# Nanobody edits against an OmpR/PhoB-type domain-containing protein

Target sequence: MLSIFIDNIDRVLSRDQLLEITKGYNRDPFDRSIDICIGRLRKKIENDPASPVYLKKIWGSGYLFTAGK

Starting nanobody, numbered sequentially along the chain: QVQLVESGGGSAQPGGSLRLSCAVSGSISKVLLAGWFRQAPGKQRELVARINAINGRINYADSVKGRFTISRDNGWNTVYLQSNSLKPEDSAVYYCNVLAINSVTPGIGHYWGQGTQVTVSS

Folding the sequences together gives this model.
């Protein structure tokens, strides 16, 4: 999932776009949703996953990976 | 702690070549994204080329496709930009840019070099 966000840096990806891009990829048996995947990714890349600066939710639109600005 | 140092800039004639290098040092455990940006006086900073270090995908600005080549060594200690068929429009300060997981501080960091001037005579 991180490589998908890196390819789309500074672009908002909707939930539907993320579902389509990840379709047919290997899935963690505990990970059935995009939100769970985002939470796991934040734990790896954010200084504070509760206050994300790189991987942000854009309410009503989807998720944004940005360079921390 | 993390330093990016550009070199290889200078003056060139139209049609000439320059090879830019970016030495990457410090507390990095994994490079995620590496690239080159440029800024001419009075213009916004623009992407020139970048490599997704996870999947190897490379992107070029349309203005440099076929003339510029981004590369790196196997350890990501140096990122290169081979700039061929140079034009006066390529004159700018070129900045190395790296997004990487820091080995000392939690999470990722976004790092910029100091810039190296490229001047193509008109």
């Amino acid at each position: 999932m991180l490589s998908i966000f890196i390819d789309n840096i500074d672009r908002v990806l909707s939930r539907d776009q993320l579902l389509e891009i990840t379709k047919g990829y290997n899935r963690d048996p505990f990970d059935r949703s995009i939100d769970i995947c985002i939470g796991r990714l934040r734990k790896k890349i954010e200084n504070d996953p509760a206050s994300p600066v790189y991987l942000k939710k854009i309410w009503g639109s989807g998720y944004l990976f940005t360079a921390g600005k | 702690q993390v330093q990016l140092v550009e070199s290889g800039g200078g003056s060139a004639q139209p049609g000439g070549s320059l090879r830019l290098s970016c030495a990457v040092s410090g507390s990095i455990s994994k490079v995620l994204l590496a690239g080159w940006f440029r800024q001419a006086p009075g213009k916004q900073r623009e992407l020139v080329a970048r490599i997704n270090a996870i999947n190897g995908r490379i992107n070029y600005a349309d203005s440099v496709k076929g003339r510029f080549t981004i590369s790196r060594d196997n350890g990501w200690n140096t990122v290169y930009l081979q700039s061929n068929s140079l034009k006066p429009e390529d004159s700018a300060v070129y900045y190395c840019n790296v997004l990487a997981i820091n080995s000392v501080t939690p999470g990722i960091g976004h790092y910029w070099g100091q810039g190296t001037q490229v001047t193509v005579s008109s």

All structures and effects on binding described here are computed predictions, not measurements.

## The CDR3 and CDR2 loops

Trial 1 changes the binder's Gly107 to Phe and Ile108 to Trp, both in CDR3, and ranks worse than the starting design, which remains the baseline. Neither design can be placed reliably on the target, so contacts cannot explain the difference.

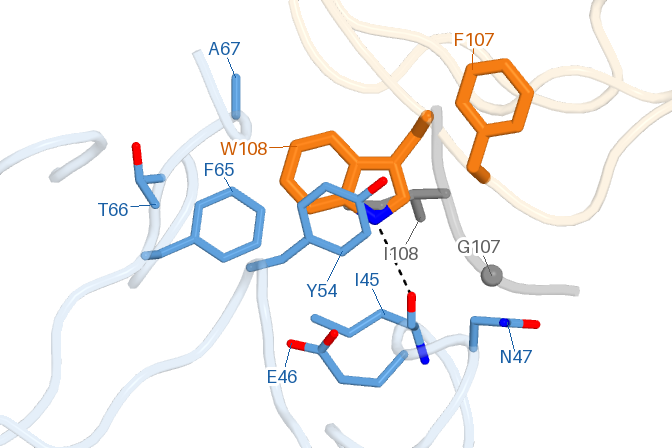
Gly107 to Phe and Ile108 to Trp near target Ile45, Tyr54 and Phe65, with old side chains gray, new ones orange and target residues blue. Only one of the repeated predictions is pictured each time, with dashes for its possible hydrogen bonds; the description keeps to bonds found in a majority of the models.

Trial 2 changes Ile54 to Arg and Asn55 to Ile in CDR2, and the predicted effect is negative. The binding mode is still uncertain, leaving no structural explanation, and the edits are dropped.

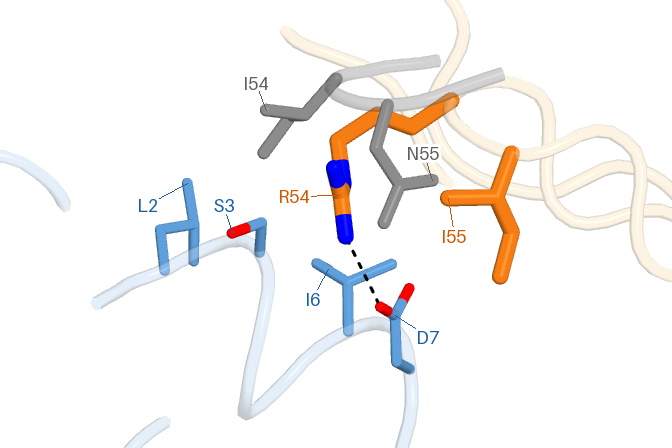
Ile54 to Arg and Asn55 to Ile near target Leu2, Ser3, Ile6 and Asp7.

Trial 3 combines Ile54 to Leu with Gly109 to Glu in CDR3, and is predicted to strengthen binding. A defined complex now emerges, with Leu54 against Leu2 and Ser3 of a target helix and Glu109 grazing target Ala67. Leucine branches farther from the backbone than isoleucine and may fit this surface better, though either edit could be responsible. This becomes the baseline.

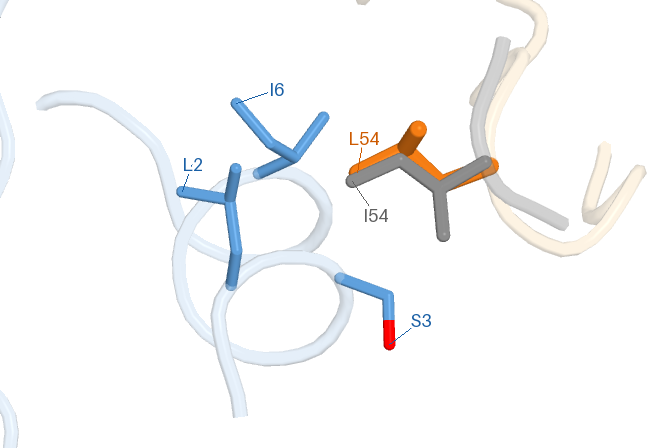
Ile54 to Leu beside target Leu2, Ser3 and Ile6.

## CDR1 and its neighbouring loops

In trial 4, Leu32 to Ile in CDR1 and Arg57 to Tyr in CDR2 rank far worse and are discarded. In the baseline, Leu32 rests on target Ile6 and Arg57 forms a salt bridge with target Asp7. The variant has no reliable placement, plausibly in part because tyrosine cannot supply that charge pairing.

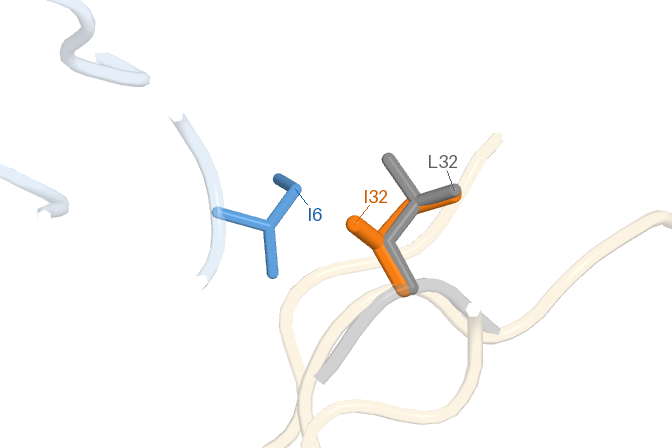
Leu32 to Ile beside target Ile6, overlaid on the baseline pose.

Trial 5 introduces Leu33 to Met in CDR1 and Leu99 to Phe in CDR3, and predicted affinity decreases sharply. Baseline Leu33 lies against target Ile6 and Ile9, while Leu99 lightly brushes those residues and target Phe65 and Ala67. Both replacements are hydrophobic, yet the binding mode becomes uncertain, suggesting that shape matters here. Neither is kept.

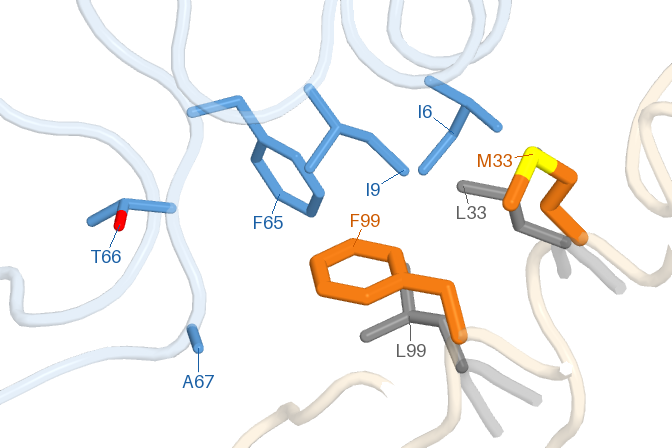
Leu33 to Met and Leu99 to Phe near target Ile6, Ile9 and Phe65.

Trial 6 pairs Asn52 to Gln in CDR2 with Leu99 to Phe, and is strongly disfavored by the calculation. Asn52 normally leans on target Ile6 and hydrogen-bonds to target Asp7 and the Ser3 backbone. The longer glutamine may misalign these bonds, or Phe99 may crowd the interface. No dependable complex emerges, and the baseline stands.

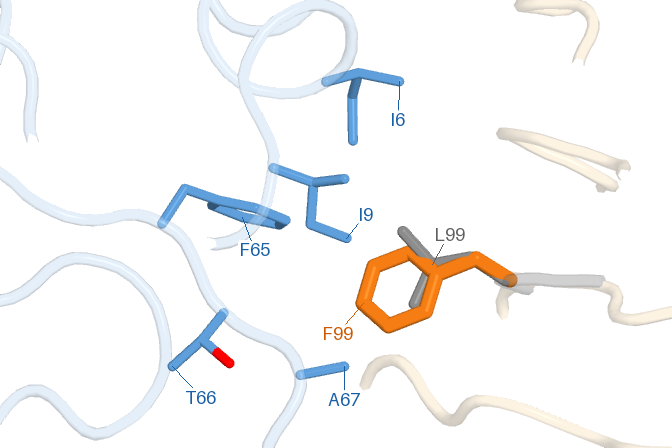
Leu99 to Phe near target Ile6, Ile9, Phe65 and Ala67, overlaid on the baseline pose.

With Leu32 to Trp and Gly107 to Ile, trial 7 ranks better and becomes the baseline. Where Leu32 meets only target Ile6, Trp32 also reaches target Leu2 and Phe65, and binder Leu54 gains contact with Ile6 too. Position 107 only skims target Tyr54 before and after. The broad indole ring, spanning hydrophobic residues from a helix and a strand, is the likelier contributor.

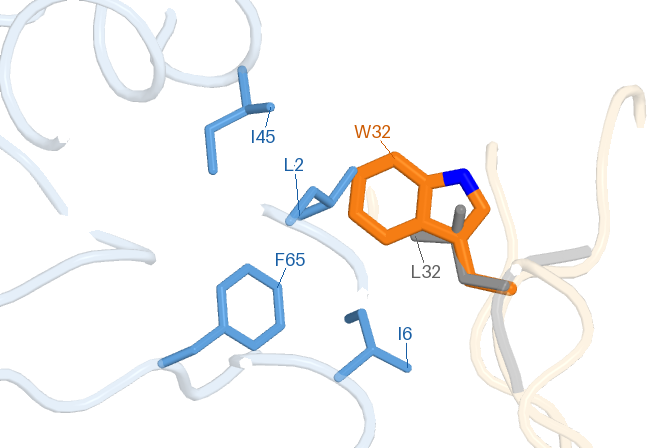
Leu32 to Trp among target Leu2, Ile6, Ile45 and Phe65.

## Positions in and around CDR2 and the middle of CDR3

Trial 8 changes Arg50 to Leu and Leu54 to Pro in CDR2, with a large negative predicted effect, and is not retained. Baseline Arg50 makes only glancing contact with target Ile9, whereas Leu54 covers target Leu2, Ser3 and Ile6. Proline may shrink that coverage and distort the loop, but the variant's placement is too uncertain to tell.

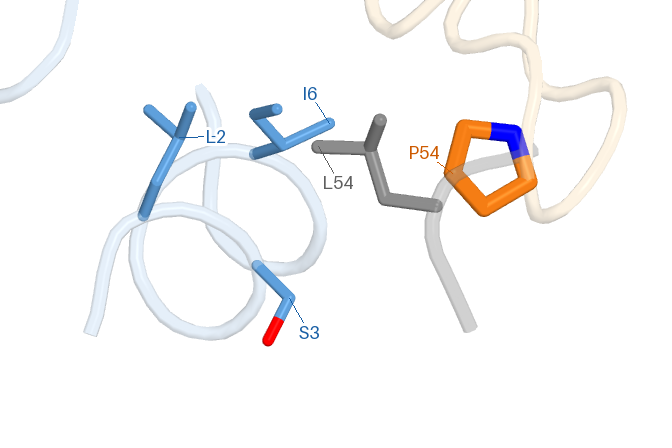
Leu54 to Pro beside target Leu2, Ser3 and Ile6.

In trial 9, Arg50 to Lys and Pro106 to Tyr in CDR3 increase predicted affinity and are carried forward. Lys50 trades arginine's slight contact with target Ile9 for a hydrogen bond to the target Asp7 backbone. Neither residue at 106 engages the target consistently, but binder His110 gains a backbone-to-backbone hydrogen bond with target Gly68. Removing proline may let CDR3 settle differently.

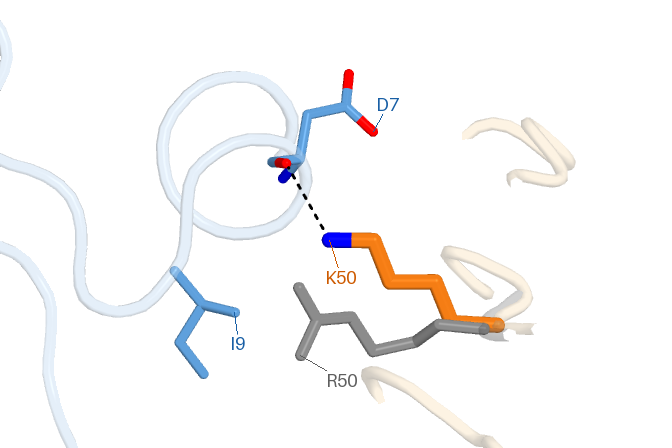
Arg50 to Lys near target Asp7 and Ile9.

Trial 10 makes Lys30 to Glu in CDR1 and Thr105 to Pro in CDR3, and is favored by the calculation. Neither position has lasting target contact before or after. However, binder Tyr106 now lies against target Ile45 and hydrogen-bonds to its backbone. The effect appears indirect, perhaps because Pro105 restrains the loop and orients its neighbour. Both edits enter the baseline.

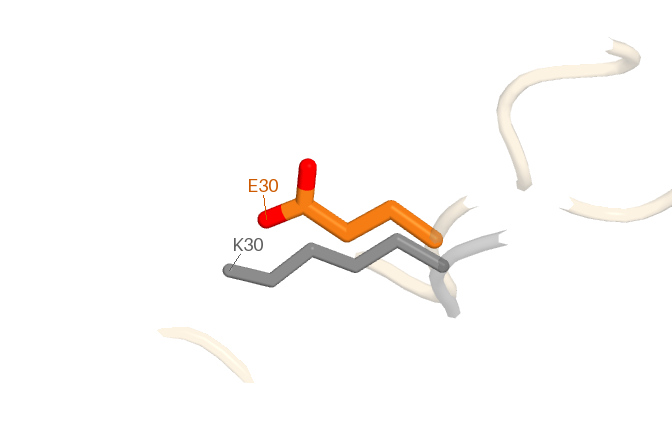
Lys30 to Glu, with no target residue close enough to be drawn.

Trial 11, Asn52 to Gly with Tyr106 to Val, is predicted to weaken binding greatly, and the baseline is unchanged. Glycine has no side chain to reproduce Asn52's hydrogen bonds. Valine lacks the hydroxyl and the ring with which Tyr106 engages target Ile45 and Asn47. Either loss could explain why the complex is no longer well defined.

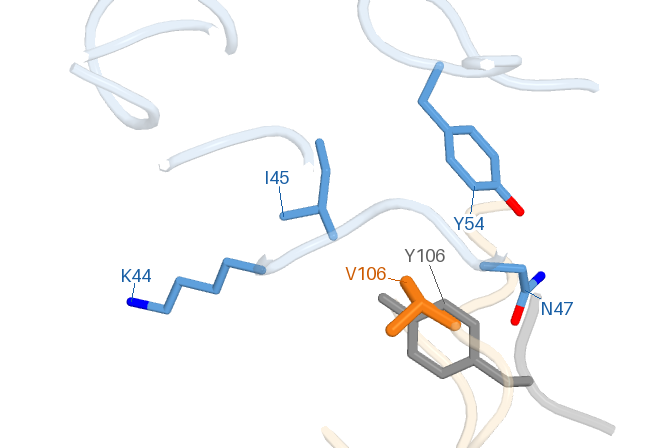
Tyr106 to Val near target Lys44, Ile45 and Asn47, overlaid on the baseline pose.

Trial 12 changes Trp32 to Tyr and Tyr106 to Gln, and ranks worse. Tyr32 keeps target Leu2 and Ile6 but loses the target Ile45 and Phe65 contacts that Trp32 has in this baseline. Gln106 hydrogen-bonds to the target backbone at Lys44 and Ile45, and through its own backbone to Asn47, but gives up tyrosine's packing. Binder Ile108 gains contact with target Ile45 and Phe65, while binder Leu54, Arg57 and Leu99 each lose some packing. The added contacts apparently do not compensate for the two larger rings, so those stay.

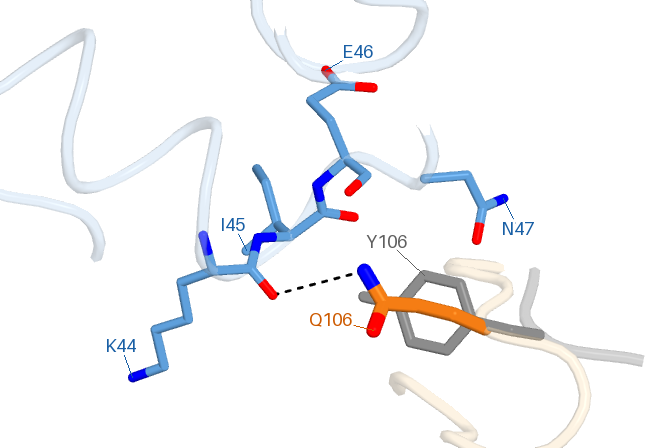
Tyr106 to Gln beside target Lys44, Ile45 and Asn47.

## The helix-facing side of CDR2 and the flanks of CDR3

For trial 13, Asn55 to Ser and Arg57 to Leu in CDR2, the predicted effect is negative. Asn55 contacts target Ser3 and hydrogen-bonds to target Asp7, while Arg57 forms the salt bridge. The shorter serine and uncharged leucine barely reach their partners. Binder Asn52 gains a hydrogen bond to target Ser3, but Leu54 loses target Ile6. Weaker pairing with the acidic Asp7 is a likely cause, and the edits are dropped.

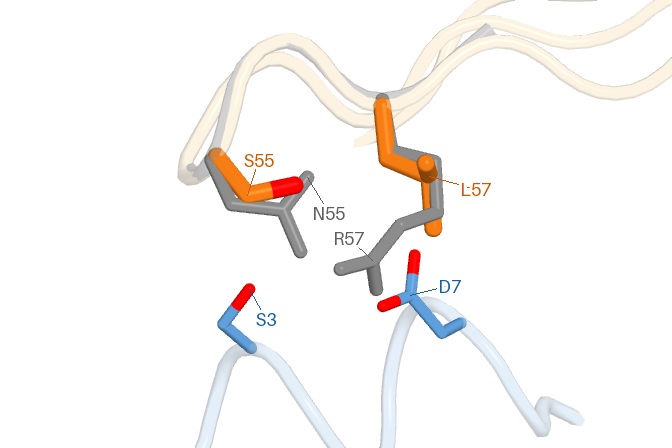
Asn55 to Ser and Arg57 to Leu near target Ser3 and Asp7.

Trial 14 applies Asn52 to Val and Tyr106 to Ile, and ranks far worse than the baseline, which stays. Neither new side chain can hydrogen-bond, so the links to target Ser3, Asp7 and Ile45 are presumably lost. The variant cannot be placed with confidence.

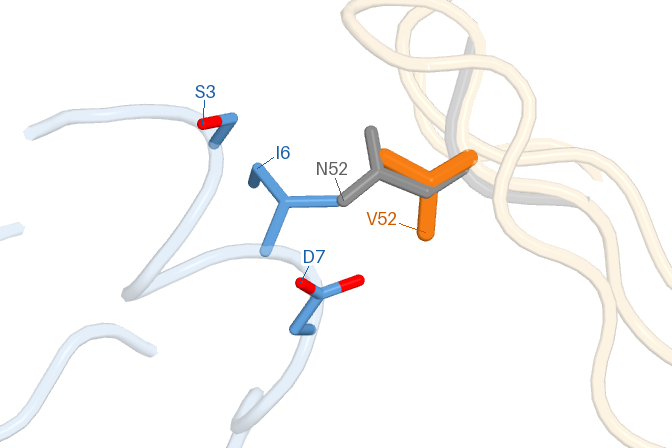
Asn52 to Val near target Ser3, Ile6 and Asp7, overlaid on the baseline pose.

In trial 15, Leu54 to Pro and Arg57 to Asp cause a steep fall in predicted affinity and are set aside. No reliable complex is obtained. Proline may again disrupt Leu54's packing, while aspartate would replace the salt bridge with repulsion from target Asp7.

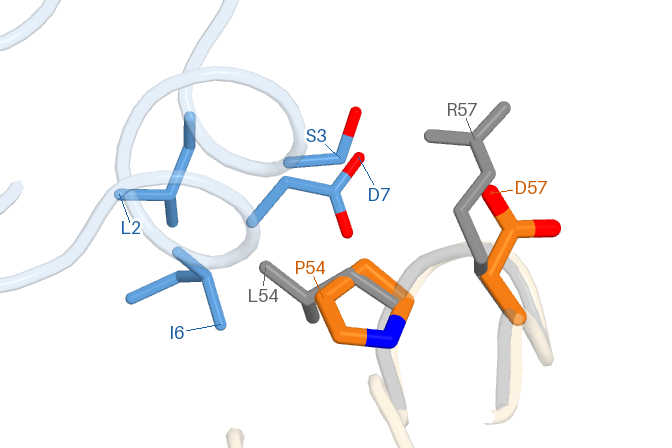
Leu54 to Pro and Arg57 to Asp near target Leu2, Ser3, Ile6 and Asp7, overlaid on the baseline pose.

Trial 16 changes Leu54 to Met and His110 to Tyr in CDR3, and is strongly disfavored by the calculation. Met54 preserves leucine's contacts. Tyr110, however, meets target Ile9, abandoning histidine's contacts with target Ala67 and Lys69 and its backbone bond to Gly68. Binder Leu33 loses target Ile9, Leu99 loses target Phe65, and framework Trp112 loses its hydrogen bond to the target Lys69 backbone. This pattern points toward Tyr110 disturbing the interface, and neither edit is kept.

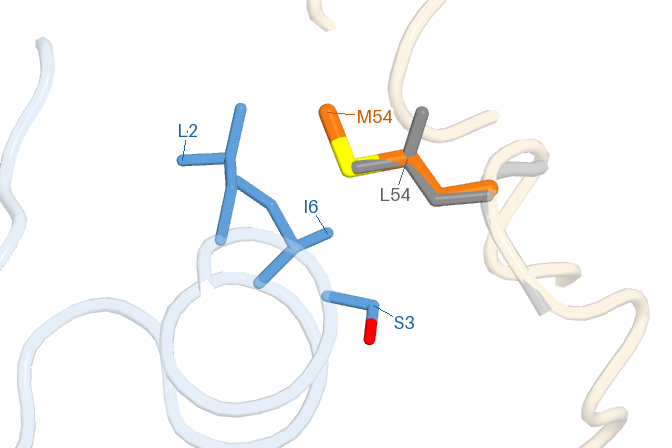
Leu54 to Met beside target Leu2, Ser3 and Ile6.

## The whole interface

The best design comes from trial 10 and carries the edits of trials 3, 7, 9 and 10. It ranks far better than the start, and its predicted interface is moderately confident.

Final sequence: QVQLVESGGGSAQPGGSLRLSCAVSGSISEVWLAGWFRQAPGKQRELVAKINALNGRINYADSVKGRFTISRDNGWNTVYLQSNSLKPEDSAVYYCNVLAINSVPYIIEHYWGQGTQVTVSS

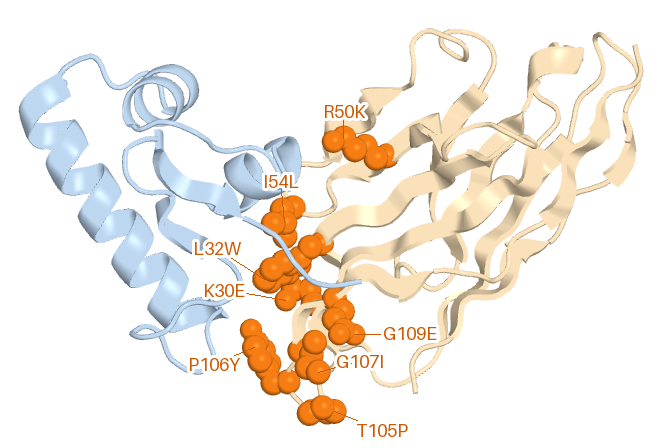
The final complex, with the target pale blue, the binder pale orange and side chains that differ from the start as orange spheres.

The predictions favor a binder that covers the target's hydrophobic patch of Leu2, Ile6, Ile9, Ile45 and Phe65, using a large aromatic Trp at 32 and leucines at 33, 54 and 99. Beside this patch, target Ser3 and Asp7 are best served by hydrogen-bonding Asn52 and Asn55 and a positively charged Arg57.

In CDR3, the calculations favor Tyr106, which both packs and hydrogen-bonds at target Ile45, along with Ile108 against target Tyr54. Binder His110 and framework Trp112 hold the target's Ala67 to Lys69 stretch, partly through hydrogen bonds to its backbone.

Disfavored variants include those with a smaller residue at 32, replacements for Asn52, Tyr106 or the charge at 57, proline at 54, and bulkier aromatics at 99 or 110. Because every edit is tested in a pair, these individual preferences remain inferences.